The target was a plasmid stabilization system protein from Planctomycetia, possibly a single domain of it: MSFRLNVTNRARDDITRNASWWAENHSLDEALTWYDSVYDQLNELLAFPESHGLAAENDAFPYELREKLVGGKKRTYRAIFTIEGAEIRVLTIRRAAQRAITPDDA

The starting design was a 71-residue minibinder: DEIRYNYLINRAMLEMEVIQKAVENGEEIDLEVLEAALRVLEKIKKKYPDSELVEEMMEYAKELIEEAEEQ

The site was a mostly helical face of the target, with a strand at one edge, and the binder laid its first helix along it. At one end, binder I3 and N6 rested against target L5 and R12. In the middle, binder Y7 and R11 both met target Y35 and D36. Farther along, binder L14, E15 and V18 covered a nonpolar patch formed by target A19, L28 and L32, and binder K21 made a salt bridge with target E24. All structures and effects on binding were computed predictions, not measurements.

Round 1 tried N6Y+L14I, which made for a far better predicted binder. Binder Y6 lay against target R12, as the asparagine had. Binder I14 kept the leucine's contacts with target A19 and L32 and added Y35, so its branched shape may have fitted the patch more closely. Elsewhere, binder E17 gained a hydrogen bond to target S20, and binder R11 lost its packing against target D36 but kept the salt bridge. Neither mutation could be credited alone, and both were carried forward.

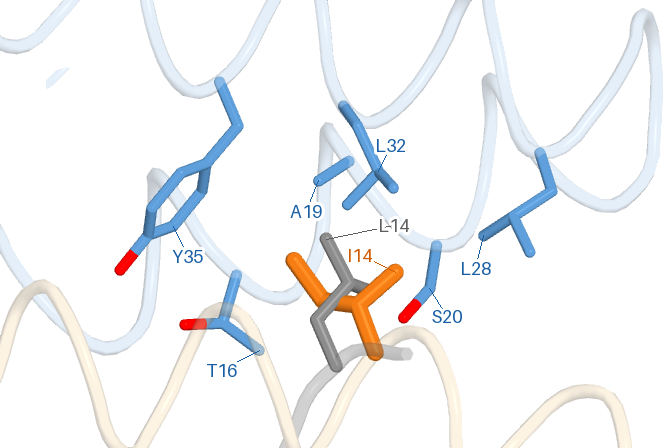
L14I with target T16, A19, S20, L28, L32 and Y35, showing the old side chain in gray, the new one in orange and the target's residues in blue. Dashes in these pictures mark polar contacts in a single prediction; the discussion ignores those that don't recur across predictions.

In round 2, R11P severely impaired predicted binding. The binder's arginine had leaned on target L32 and Y35 while pairing with D36, and with proline no reliable bound arrangement emerged. Proline has neither the charge nor the reach of arginine and also disrupts helices, so several causes were plausible.

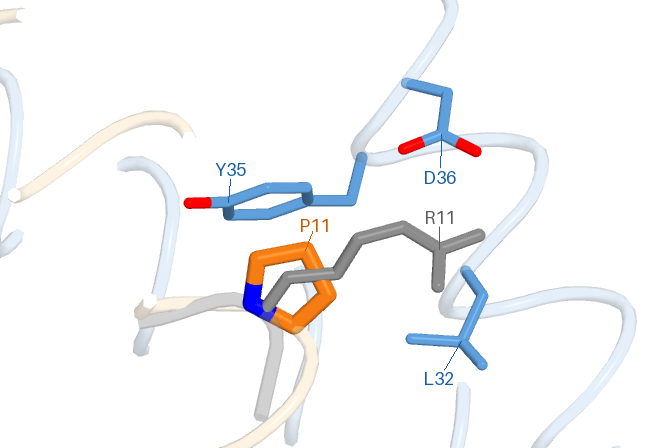
R11P laid onto the earlier design's pose, beside target L32, Y35 and D36.

The computed outcome of E15Y, in round 3, was a more stable complex. Both side chains touched target L28 and L32, but an aromatic ring was probably a better neighbor for two leucines than a carboxylate, which is costly to shield from water. Binder Y7 stopped packing against target D36, though their hydrogen bond remained. E15Y joined the best design so far.

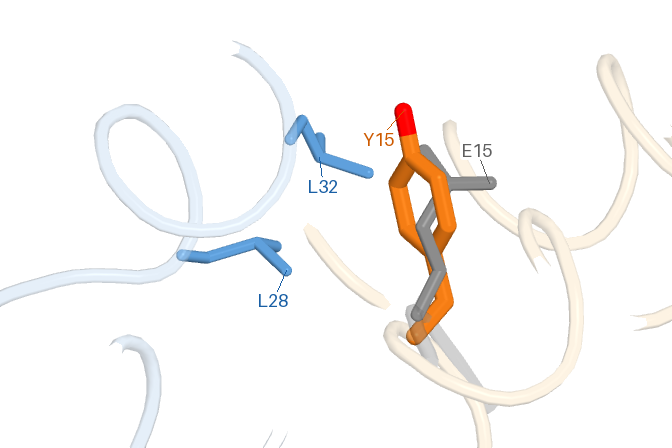
E15Y beside target L28 and L32.

I read round 4's N10G as a non-event for predicted binding. Binder N10 had rested against target Y35, which glycine hardly reached. The asparagine's contact therefore seemed to contribute little. The mutation was not kept.

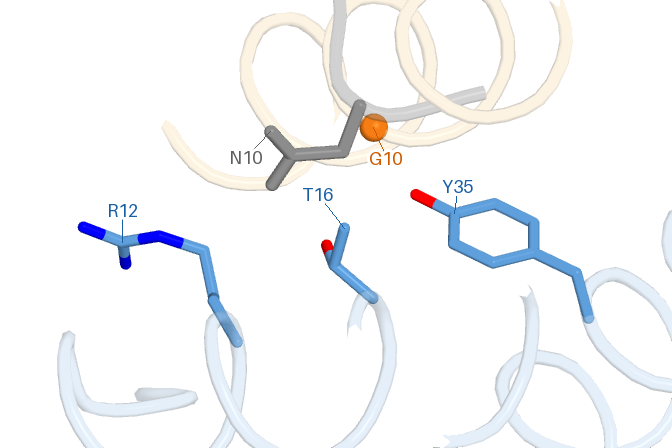
N10G with target R12, T16 and Y35.

In round 5, the binder with V33F was a much weaker predicted hit than the best design so far. This position lay on the binder's second helix, and both valine and phenylalanine contacted target L28. The ring may have been too bulky for the space, but the contacts alone did not explain the loss.

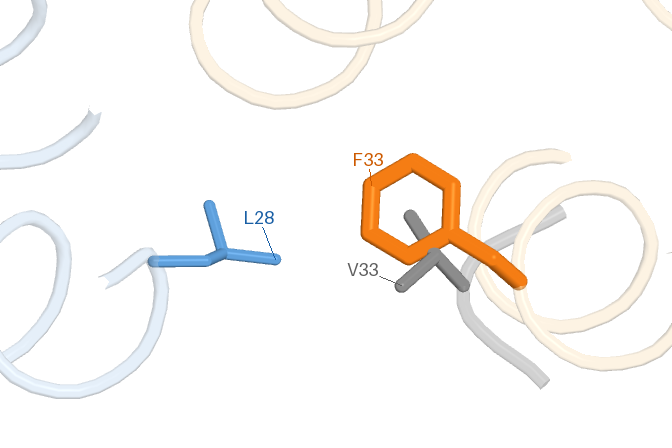
V33F next to target L28.

Round 6 tried A68V, which made for an essentially unchanged binder in the prediction. Neither residue held a consistent contact with the target from this spot on the binder's third helix, so the extra nonpolar bulk presumably had nothing to act on. Alanine stayed.

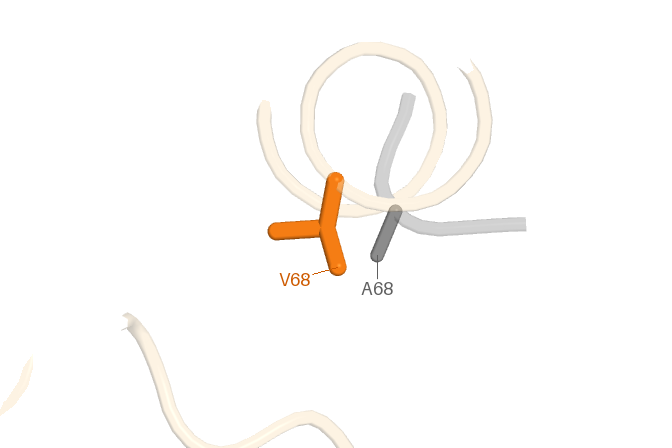
A68V, with no target residue close enough to be drawn.

Introduced in round 7, V33A sharply impaired modelled binding. Alanine lost the valine's hold on target L28, and renewed packing between binder Y7 and target D36 did not compensate. With both a larger and a smaller side chain faring badly, binder position 33 appeared to need a close match in size.

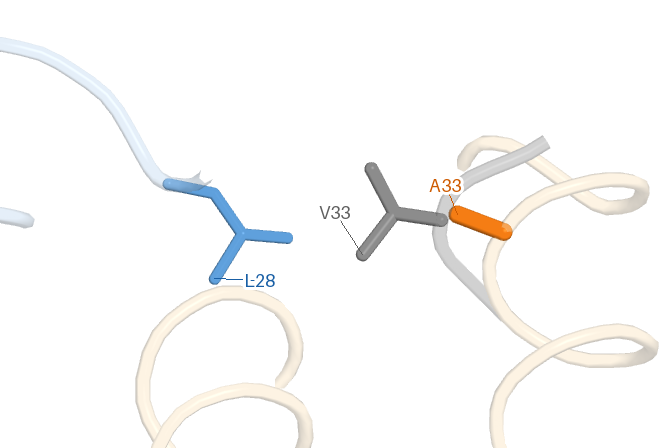
V33A next to target L28.

The outcome of R11M in round 8 was a strongly destabilized predicted complex. In the best design so far, binder R11 touched target L32 and Y35, made a hydrogen bond involving the backbone with Y35, and formed the salt bridge with D36. The methionine variant could not be placed with confidence. Because methionine is long and suits helices, this pointed to the missing charge and hydrogen bonding, beyond any helix damage peculiar to proline.

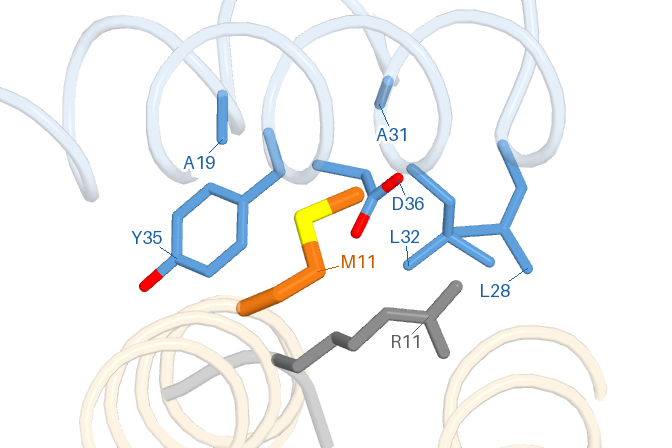
R11M among target A19, L28, A31, L32, Y35 and D36.

As I saw it, R11Y in round 9 was a large loss for predicted binding. The arginine's links to target L32, Y35 and D36 gave way to an uncertain placement of the binder. Tyrosine offers a broad surface and a hydroxyl, but a rigid, neutral ring apparently could not stand in for a flexible cation beside an aspartate.

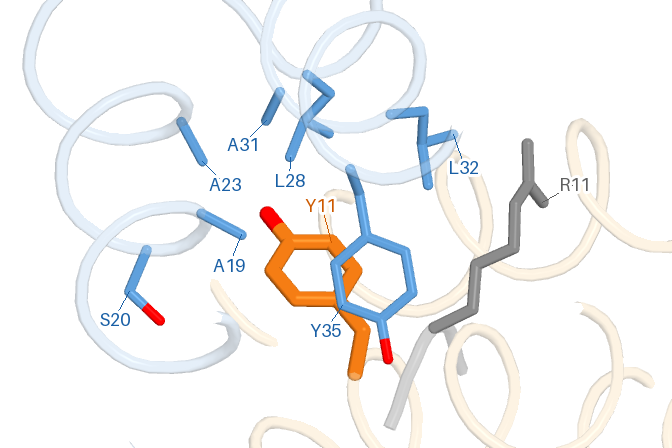
R11Y among target A19, S20, A23, L28, A31, L32 and Y35.

In round 10, the binder with Y7R+K21L was predicted to be a hit comparable to the best design so far. Binder R7 preserved the tyrosine's packing against target Y35 and Y39 and its backbone hydrogen bond with Y35. It also bonded to the backbone of target D36 and formed salt bridges with D36 and D40. Binder L21 still touched target E24 but gave up the salt bridge. Nearby, binder V18 reached target A23, while binder E17 sat close to the like charge of target E24. Gains and losses may have cancelled, or both mutations may have been neutral. Neither was kept.

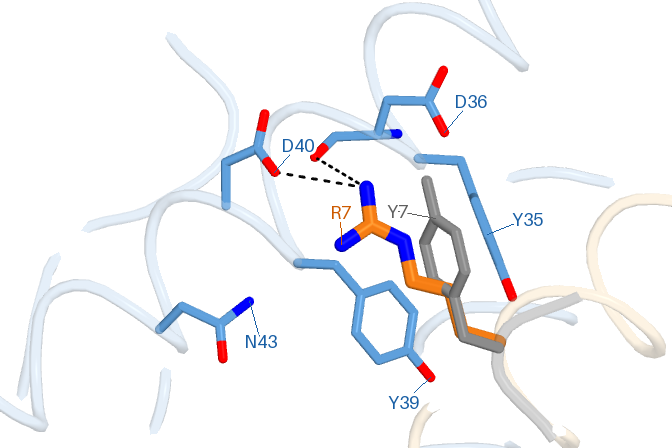
Y7R with target Y35, D36, Y39, D40 and N43.

Round 11 tried Y7N, which made for a far worse predicted binder. Binder Y7 had spanned target Y35 and Y39 and hydrogen-bonded to D36, whereas the asparagine variant had no dependable pose. Asparagine can form hydrogen bonds, but it was probably too short to cover the two rings as tyrosine and arginine had.

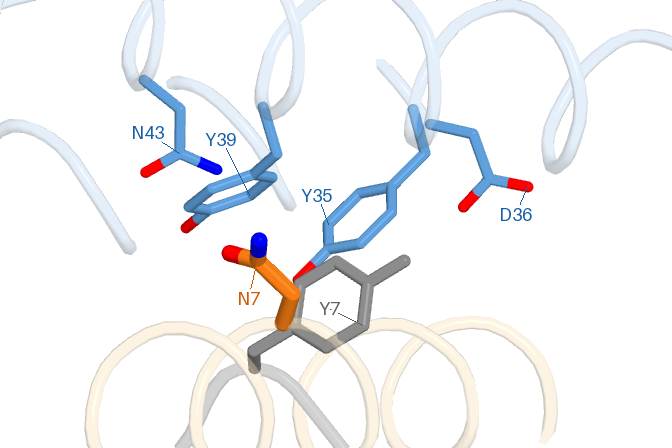
Y7N with target Y35, D36, Y39 and N43.

In round 12, Y15R had no appreciable effect on computed binding. Binder R15 held on to target L28 but let go of L32. Binder Y7, I14 and V18 picked up packing with target D36, T16 and A23, respectively, and binder K21 lost its salt bridge to target E24. Tyrosine stayed, although the tie suggested that round 3 may have owed more to removing the acid than to adding a ring.

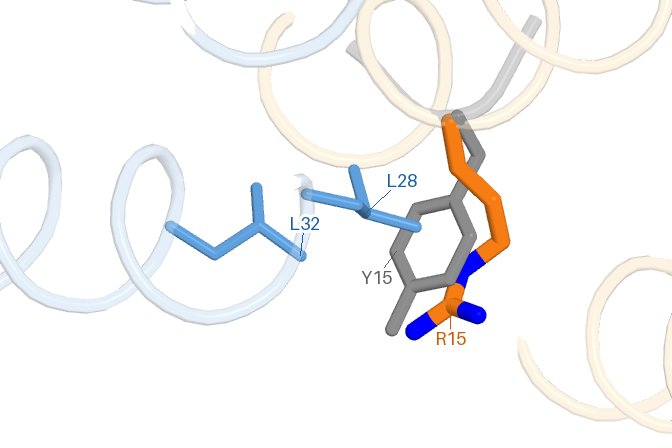
Y15R beside target L28 and L32.

The modelled outcome of Y7W, in round 13, was a less stable complex. Tryptophan retained target Y35 and Y39 and reached farther, to I15, V38 and L42. However, the hydrogen bond to target D36 disappeared, as did the backbone hydrogen bond between binder R11 and target Y35. The wider nonpolar contact seemingly did not repay the loss of those polar links.

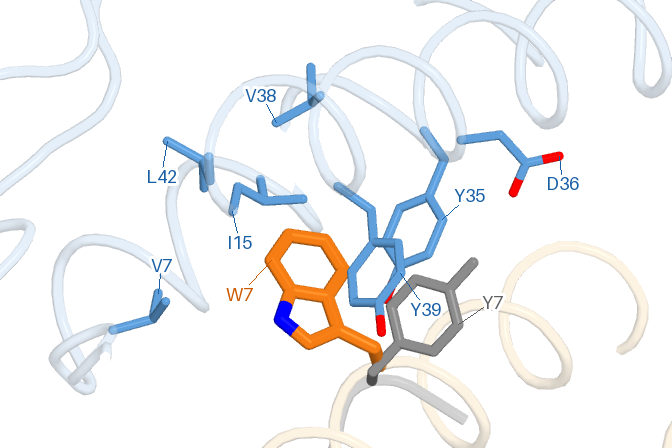
Y7W among target V7, I15, Y35, D36, V38, Y39 and L42.

I counted R11K in round 14 as a loss for predicted binding, though a milder one than the earlier replacements there. Lysine still touched target L32 and Y35 and paired with D36, but lacked the backbone hydrogen bond with Y35. Binder V18 gained target A23, while target E24 lost its salt bridge with binder K21 and lay near the acidic binder E17. Positive charge seemed to do part of the job, with arginine's longer reach and extra hydrogen-bond donors perhaps supplying the rest.

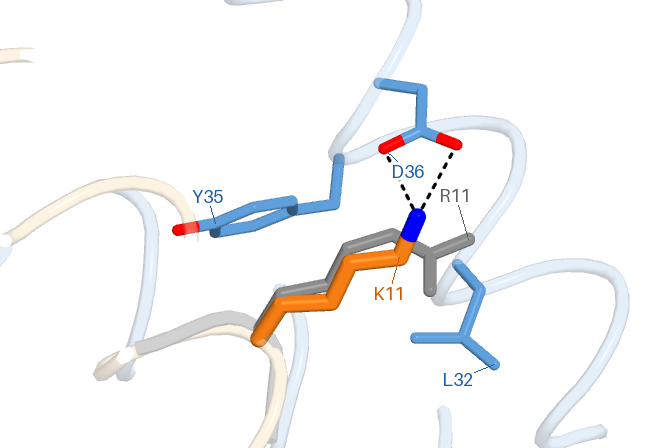
R11K beside target L32, Y35 and D36.

In round 15, the binder with Y6F was a predicted match for the best design so far. Phenylalanine lay against target R12 just as tyrosine had, which suggested that the hydroxyl was dispensable for this contact. Binder Y6 was retained.

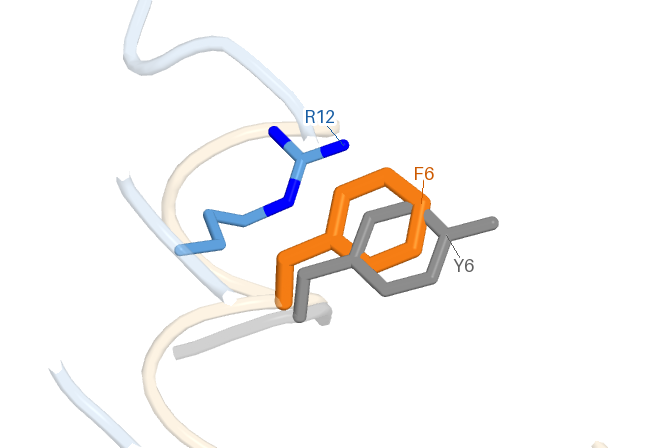
Y6F next to target R12.

Round 16 tried R11A, which made for a much poorer binder in the prediction. Alanine removed the side chain that had reached target L32, Y35 and D36, and no trustworthy complex resulted. Since alanine favors helices, the lost interactions were a likelier cause than a damaged fold.

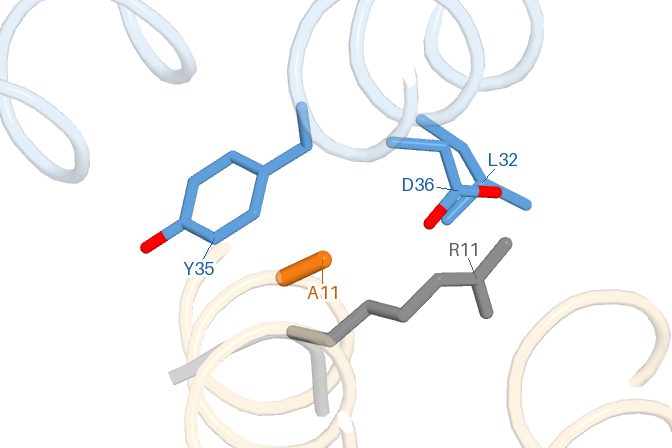
R11A beside target L32, Y35 and D36.

When introduced in round 17, N10K greatly impaired expected binding. Binder N10 had sat against target Y35, and the lysine variant's position on the target was left in doubt. Glycine had been tolerated, so the trouble probably came from what lysine added: a long chain in limited space, or a positive charge near target R12.

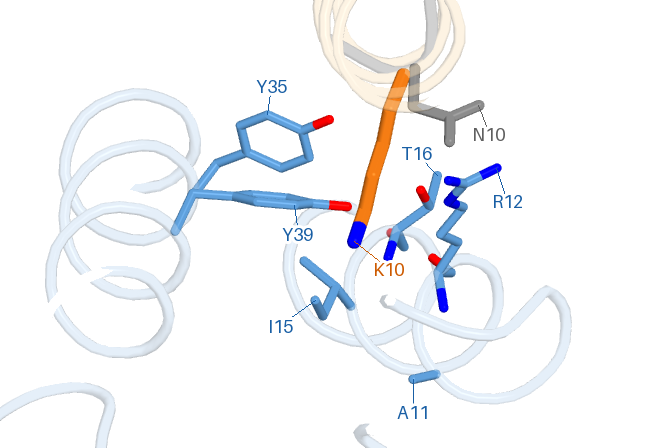
N10K laid onto the earlier design's pose, with target A11, R12, I15, T16, Y35 and Y39.

The predicted outcome of E17S, in round 18, was a stabilized complex. The glutamate had hydrogen-bonded to target S20, whereas serine touched target E24 and hydrogen-bonded to it. Binder V18 gained contact with target A23, and binder K21 gave up its salt bridge with target E24. A small hydroxyl likely suited this spot because it offered the target's acid a donor in place of a second negative charge. E17S was carried forward.

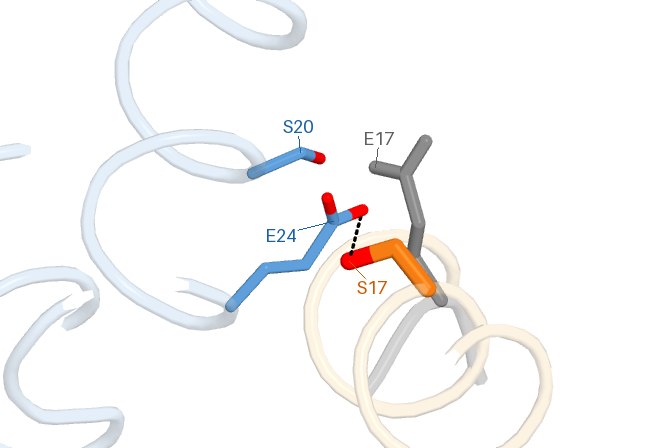
E17S with target S20 and E24.

To my eye, K21N in round 19 was a non-event for modelled binding. By then binder K21 lay against target E24 and hydrogen-bonded to N25. Asparagine kept only the former contact, so the hydrogen bond appeared to matter little. Lysine stayed.

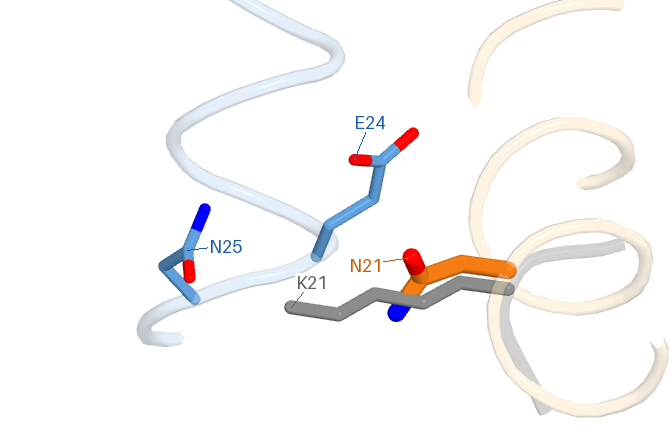
K21N with target E24 and N25.

The best design overall came from round 18, carried N6Y+L14I+E15Y+E17S, and was predicted to bind far better than the start, with a confidently modelled interface: DEIRYYYLINRAMIYMSVIQKAVENGEEIDLEVLEAALRVLEKIKKKYPDSELVEEMMEYAKELIEEAEEQ

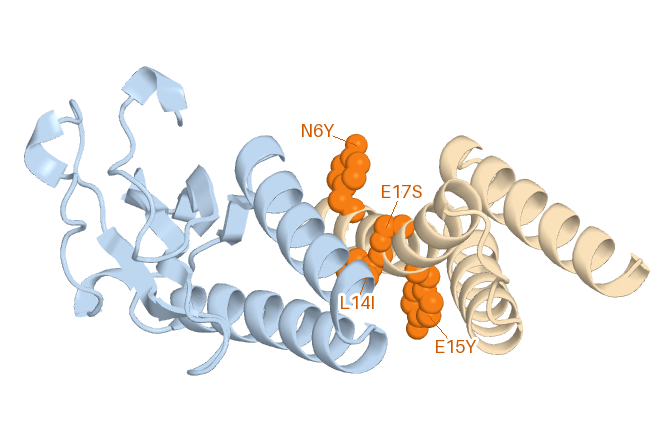
The whole final complex, with the target in pale blue, the binder in pale orange and the side chains that differ from the start as orange spheres.

Taken together, the predictions favored a helix anchored on target Y35 and D36 through binder positions 7 and 11. Position 11 called for arginine, with lysine falling short and every neutral replacement faring far worse. Position 7 favored a side chain long enough to cover target Y35 and Y39 while bonding to D36. Tyrosine did this, as did arginine in the company of K21L, but asparagine and tryptophan were residues to avoid.

Over the target's A19, L28 and L32 patch, the predictions favored valine at binder position 33, where both alanine and phenylalanine were costly, and tyrosine or arginine over glutamate at 15. Isoleucine at binder position 14 and an aromatic ring at 6, facing target R12, were supported only as a pair. Near target E24, serine was preferred to an acid at binder position 17. Binder position 10 accepted asparagine or glycine but not lysine, while positions 21 and 68 seemed indifferent to the few changes tried.